The target is an ASCH domain-containing protein from Bacillota.

Target sequence: MESTVKVLSLKEPWASLIAFGPKRIETRSWRTRYRGPLYIHASAARPSRSDPHIRELSELLPGREPACGLILCRCLLTGCVPMDEEFLSSMTDPTERLCGEYAPGRFAWLLGDVQVLSEPVPAKGRLGIWTFTLPDSQL

Starting binder sequence: QISERTINFIIKEIPSSFTEEEKEFIKEMLKQDGGIEDIEEEFEYNVDEPEEKAIRKFLKRLEQ

Predicted complex (target, then binder):
Amino acid sequence: MESTVKVLSLKEPWASLIAFGPKRIETRSWRTRYRGPLYIHASAARPSRSDPHIRELSELLPGREPACGLILCRCLLTGCVPMDEEFLSSMTDPTERLCGEYAPGRFAWLLGDVQVLSEPVPAKGRLGIWTFTLPDSQL
Amino acid sequence: QISERTINFIIKEIPSSFTEEEKEFIKEMLKQDGGIEDIEEEFEYNVDEPEEKAIRKFLKRLEQ
Repeated sequence: MESTVKVLSLKEPWASLIAFGPKRIETRSWRTRYRGPLYIHASAARPSRSDPHIRELSELLPGREPACGLILCRCLLTGCVPMDEEFLSSMTDPTERLCGEYAPGRFAWLLGDVQVLSEPVPAKGRLGIWTFTLPDSQL
Repeated sequence: QISERTINFIIKEIPSSFTEEEKEFIKEMLKQDGGIEDIEEEFEYNVDEPEEKAIRKFLKRLEQ
């Protein structure tokens, strides 16, 4: 038995920061009305080891290699909040700010209930929130 | 803002290897302020070759 699921692609290390690290807010330039189960896919793009921001982020994932091209975890998308002045002034967590881009006009996607998949699933990245078919054992 | 007629023309030019979900996502992004730039960010990070080449060519046309 198989089911379709909703998937979001992120570059490494941001996908691994959700799956294995402290990142629980995804920042995007676009909003969504979707709420519910969301699988996190690490896109095929390889992170630049010479980028000091990437190196700083990688310190939050000690001993882990980039997991490019894989669905890593499922989570729960519980909210999508515009980054207005009130949000930006109140969201002061330095770790979340390191793990995202916080600026007016952007949106904060609130993620909870992160559950790492027992077996990461190879998949080709797609734009937006996309559908993918998984065996029920991975739901 | 890009007119709906222009958006529909742009969608017809997207390579057929893109899914209908992806075409709908692109359509919604084109309706936003900053639309093309936001699409460029999403394409650059989430699209594999050879689709990346087709998209880069497509984006260059939009910018000119």

All structures and binding outcomes here are computed predictions, not measurements.

The first swap is N46A, in the binder's third helix, and its predicted effect is a tighter hold on the target. Asparagine rests against target S9, whereas alanine sits against target R126 and L127. A small nonpolar side chain probably fits better beside that loop. N46A is carried forward, and this design becomes the parent, the best so far.

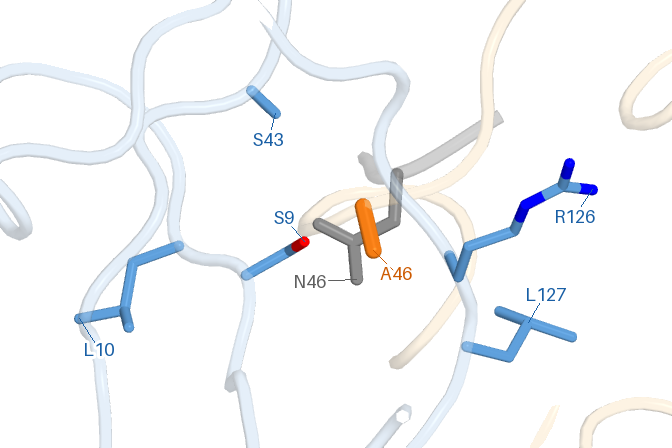
N46A near target S9, R126 and L127, with the old side chain gray, the new one orange and target residues blue. Throughout, dashed lines are the polar contacts of just the one model drawn; the discussion ignores those that don't recur across predictions.

The computed verdict on E22S, in the binder's second helix, is reduced binding. Glutamate lies against target R126 and L127, forms a salt bridge with R126 and hydrogen-bonds to the L127 backbone. Serine, short and uncharged, only grazes L127. Binder V47 gains contact with target A45, apparently too little to compensate, and the parent stays.

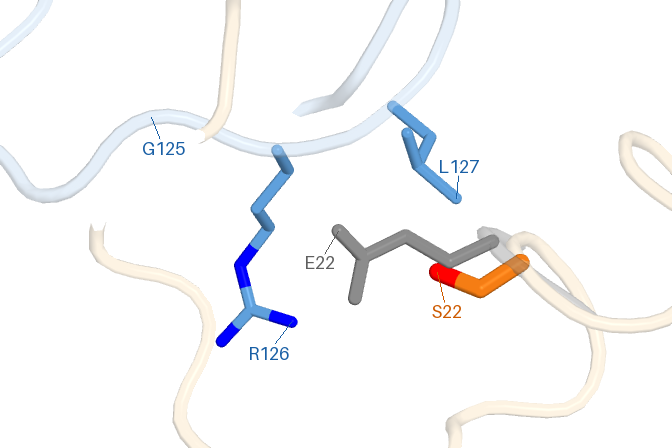
E22S beside target G125, R126 and L127.

With E22V present, the binder's hold is expected to loosen. Valine's side chain offers neither charge nor hydrogen bonding, and it finds no lasting partner. Binder E49 and P50 pick up contacts with the target's R126–L127 stretch, but binder I26 leaves L127 and binder E21 loses its bond to the target's T131 backbone. The swap is dropped.

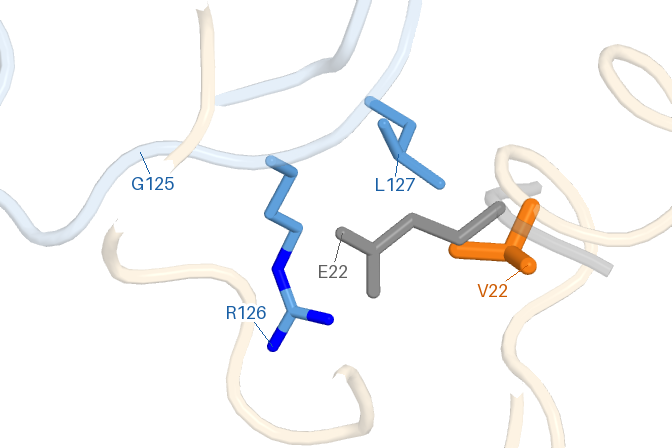
E22V with target G125, R126 and L127.

If E22M is made, the binder is predicted to bind far worse. Methionine is long enough to replace glutamate yet makes no stable contact, suggesting that reach is of little use without the carboxylate. Binder I26 again loses target L127, while binder D48 gains a hydrogen bond to the target's G125 backbone. The parent keeps E22.

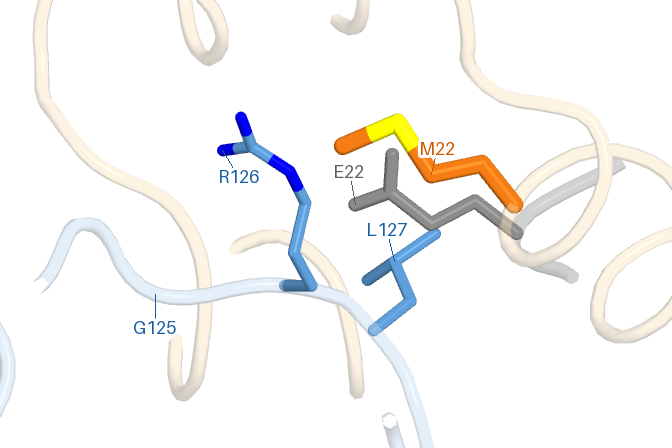
E22M alongside target G125, R126 and L127.

E42L, in the third helix, is predicted to weaken binding greatly. In the parent, E42 forms a salt bridge with target R28 and both touches and hydrogen-bonds to target W30. Leucine can supply neither polar interaction, which may be why the variant cannot be placed reliably on the target. E42 stays.

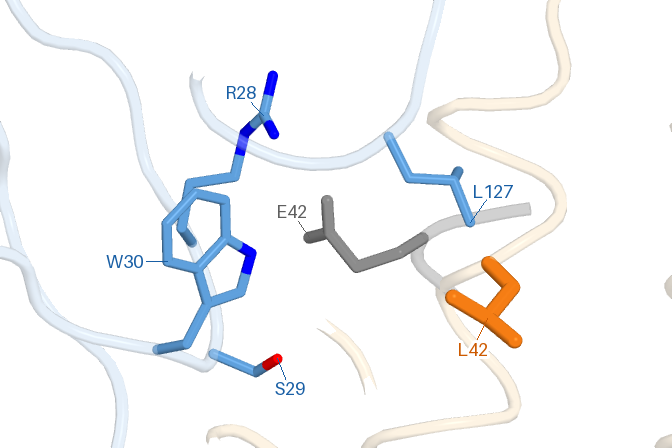
E42L near target R28, S29, W30 and L127.

The next step, T19S/E20D/E21Q/Y45K, improves predicted affinity. Binder position 19 gives up its contact with target R126, position 20 has no regular partner before or after, and position 21 trades hydrogen bonds with target T131 for a faint touch.

In the third helix, Y45 leans on target K11 and R28. K45 keeps the R28 contact and a bond from its own backbone to target S43, and adds a salt bridge with target E26 and a hydrogen bond to the target's T27 backbone. These gains plausibly outweigh repulsion from target R28 and R106, though no single swap can be credited. All four enter the new parent.

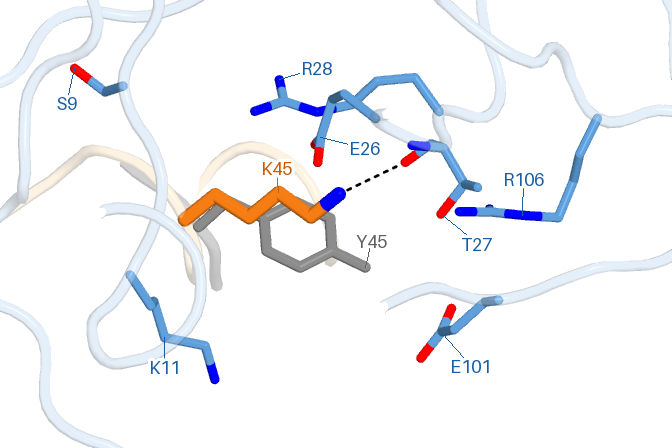
Y45K among target K11, E26, T27, R28 and R106.

For F18Y/E22K/F25L/E44L, the modelled effect is a much looser hold. In the parent, F18 touches target L127, F25 spreads across target W30, L127 and G128, and E44 only brushes target K11 and A45. The variant has no trustworthy placement, so its contacts are unknown. Putting lysine beside target R126 and removing the ring of binder F25 are both plausible costs, but this step cannot separate them. None of the swaps is kept.

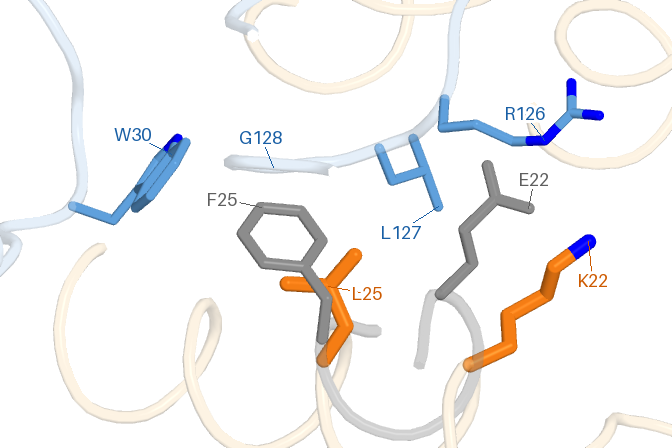
F25L and E22K with target W30, R126, L127 and G128.

The verdict on K45R is reduced predicted binding. Arginine keeps the positive charge and remains close to target R28 and R106, but loses the salt bridge with target E26 and the bond to target T27. Its backbone does bond to that of target K11. The broader arginine tip seems to bear the repulsion without lysine's favorable pairing, so K45 stays.

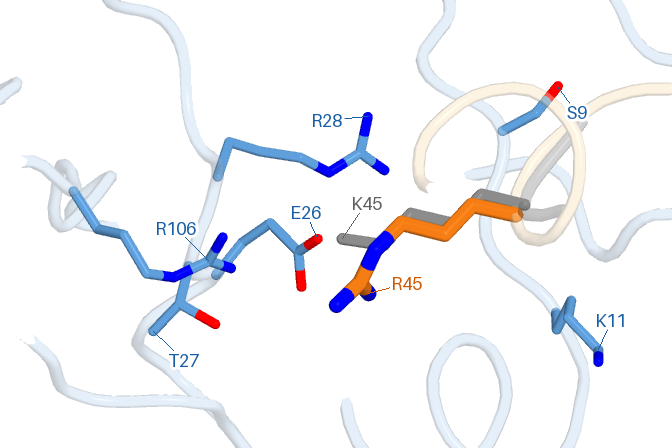
K45R among target K11, E26, T27, R28 and R106.

With S19P/D38E/A46T/E51V in place, the hold is expected to loosen sharply. The parent's S19 has no consistent partner, but its D38 touches target S29, its A46 meets target R126 and L127, and its E51 pairs with target K124. No dependable arrangement emerges for the variant. Crowding by the branched threonine or loss of the charge pair could contribute, and the parent is unchanged.

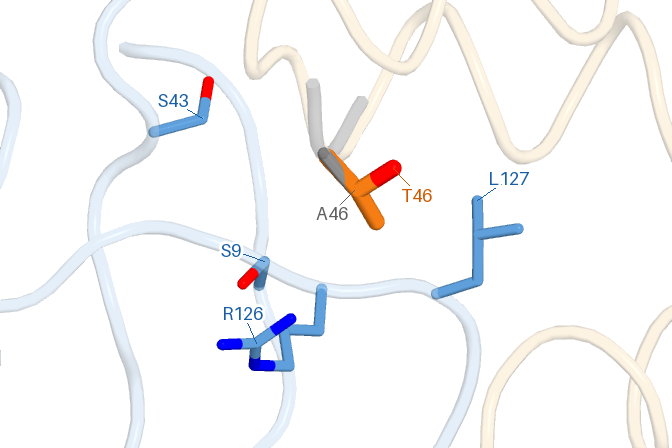
A46T near target S9, S43, R126 and L127.

If I26K is made in the second helix, the modelled binder binds far worse. Isoleucine is one of several nonpolar binder side chains gathered around target L127. Lysine would bring a charge into that cluster, where shedding water is probably costly, although the variant's position is too uncertain to show this. I26 is retained.

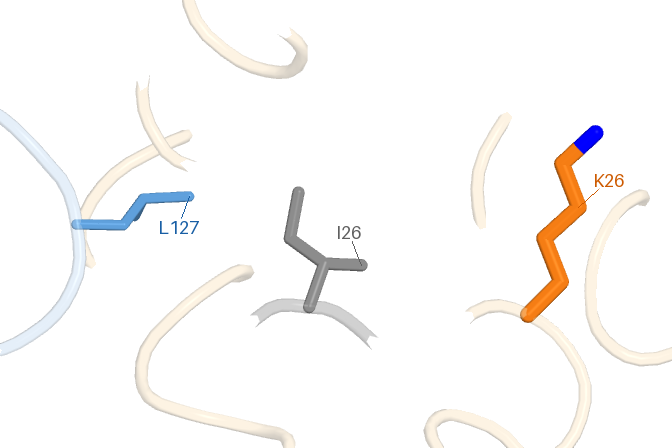
I26K beside target L127, with the variant laid onto the earlier design's pose.

Q21I/K45R/A46M/E51L is predicted to weaken binding severely, leaving no reliable bound arrangement. Binder Q21 has only a light touch on target T131 to lose, whereas binder K45 and E51 form salt bridges with target E26 and K124, respectively. Methionine also adds bulk where alanine meets target R126 and L127. K45R is unfavorable alone, but its share here is unknown. The set is discarded.

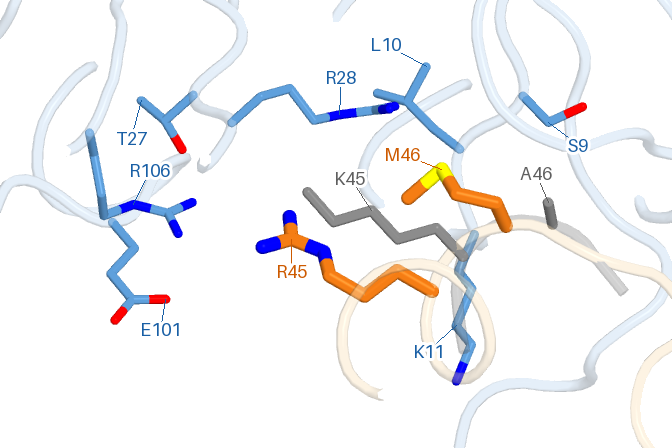
K45R and A46M with target S9, K11, T27, R28 and R106.

A46Q greatly weakens predicted affinity. Glutamine keeps contact with target L127, leaves R126, reaches target S9 and R28, and hydrogen-bonds to the target's G128 backbone. The backbone of binder E44 also gains a bond to target K11. However, binder K45 loses its links to target E26 and S43, and binder Q32 loses its bond to the target's S29 backbone. The larger side chain appears to win contacts at other residues' expense, and A46 stays.

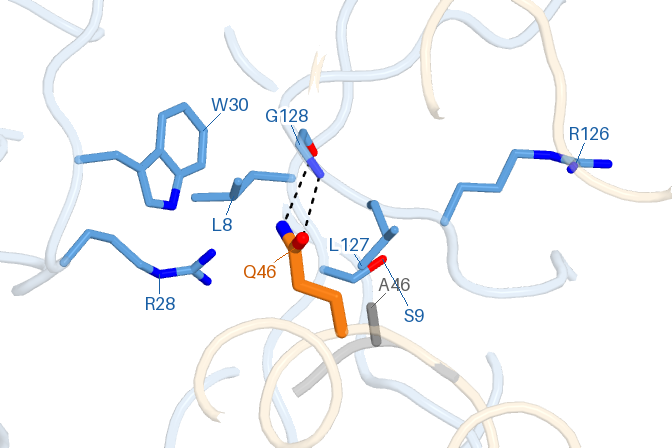
A46Q among target S9, R28, R126, L127 and G128.

The swap D48N lies in the loop after the third helix, and its computed effect is a far looser hold. Aspartate only skims target A44 and K124, while asparagine has no persistent contact and the binder shifts on the target. Losing a negative charge near K124 may matter, but the contacts do not explain so large a drop. D48 remains.

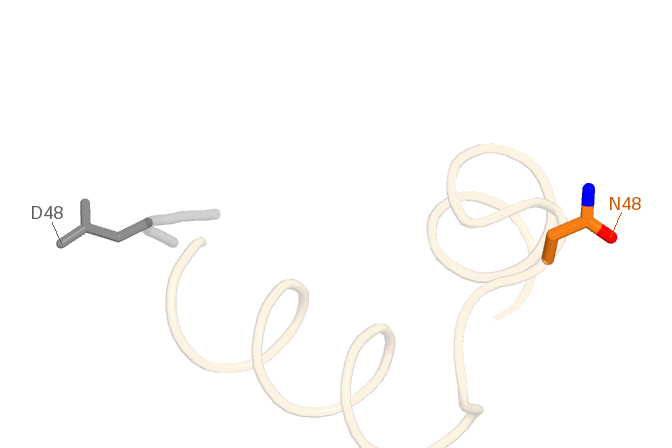
D48N, with the old binder laid onto the new pose and no target residue close enough to draw.

The predicted verdict on E22D is greatly reduced binding. Aspartate still touches target R126 and L127 and bonds to the L127 backbone, but the salt bridge with R126 is gone. Binder F18 also loses L127, and binder Q32 its bond to target S29. Aspartate is one carbon shorter than glutamate, so this position seems to need reach as well as charge. The parent stands.

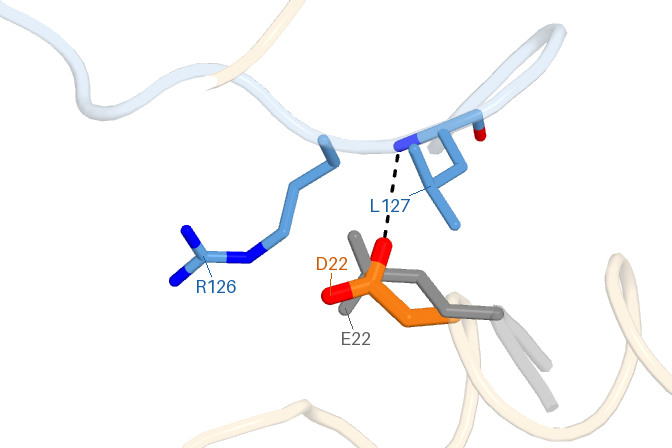
E22D beside target R126 and L127.

With E51A in the fourth helix, the hold is expected to loosen. Alanine gives up the salt bridge with target K124 and makes no lasting contact of its own. Binder Q21 gains target W130, but binder Q32 and K45 lose their links to target S29 and E26, so the cost may extend beyond one charge pair. E51 is kept.

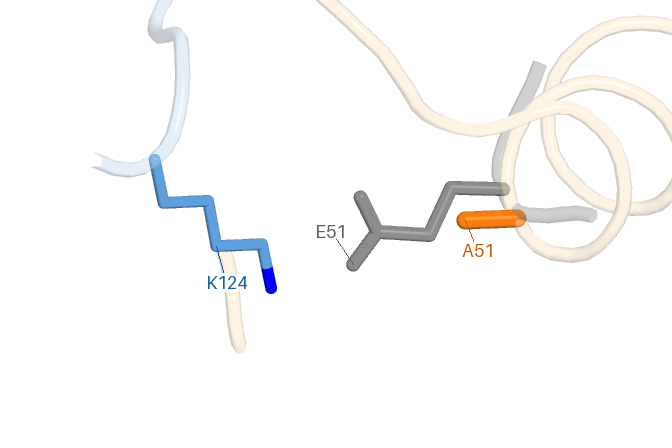
E51A beside target K124.

If V47L is made, in the loop after the third helix, the binder is predicted to bind better. Valine rests against target L127, while the longer leucine only lightly touches target A45 and L127. These contacts do not account for the gain. V47L is carried forward.

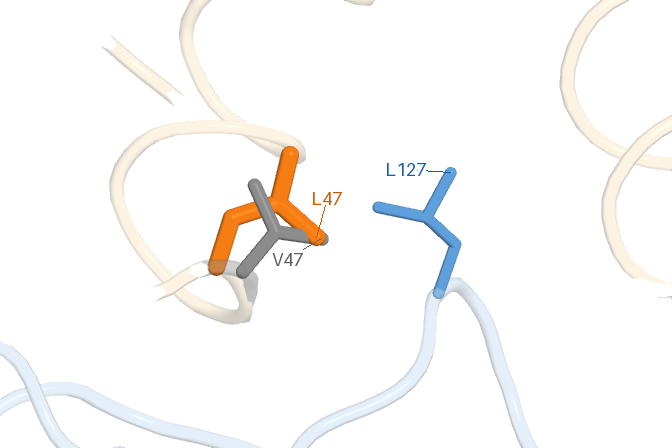
V47L beside target L127.

The best design overall is therefore T19S/E20D/E21Q/Y45K/N46A/V47L. It is predicted to bind far better than the start, and its interface is modelled with confidence.

Final binder sequence: QISERTINFIIKEIPSSFSDQEKEFIKEMLKQDGGIEDIEEEFEKALDEPEEKAIRKFLKRLEQ

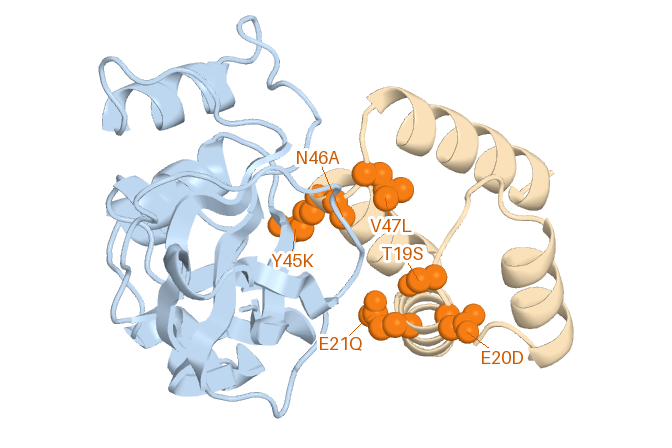
The whole final complex, with the target pale blue, the binder pale orange and side chains that differ from the start as orange spheres.

The predictions favor a binder that surrounds target L127 and W30 with nonpolar side chains: binder F18, F25, I26 and F43 at L127, and F25 and M29 at W30. Binder position 46 does best small, with alanine ahead of asparagine and glutamine. Leucine is preferred to valine at 47, and aspartate to asparagine at 48, for reasons the contacts leave open.

Around that core, they favor well-fitted charges. Binder E42 engages target R28 and W30, binder K45 pairs with target E26, and binder E51 with target K124. Binder E22 lies against target R126, bonds to the target's L127 backbone and beats every replacement tried, although its salt bridge is absent from the final model. The predictions argue against removing these charges, adding bulk at binder position 46 or putting lysine at 26. Even swaps that preserve charge, such as E22D and K45R, cost predicted binding.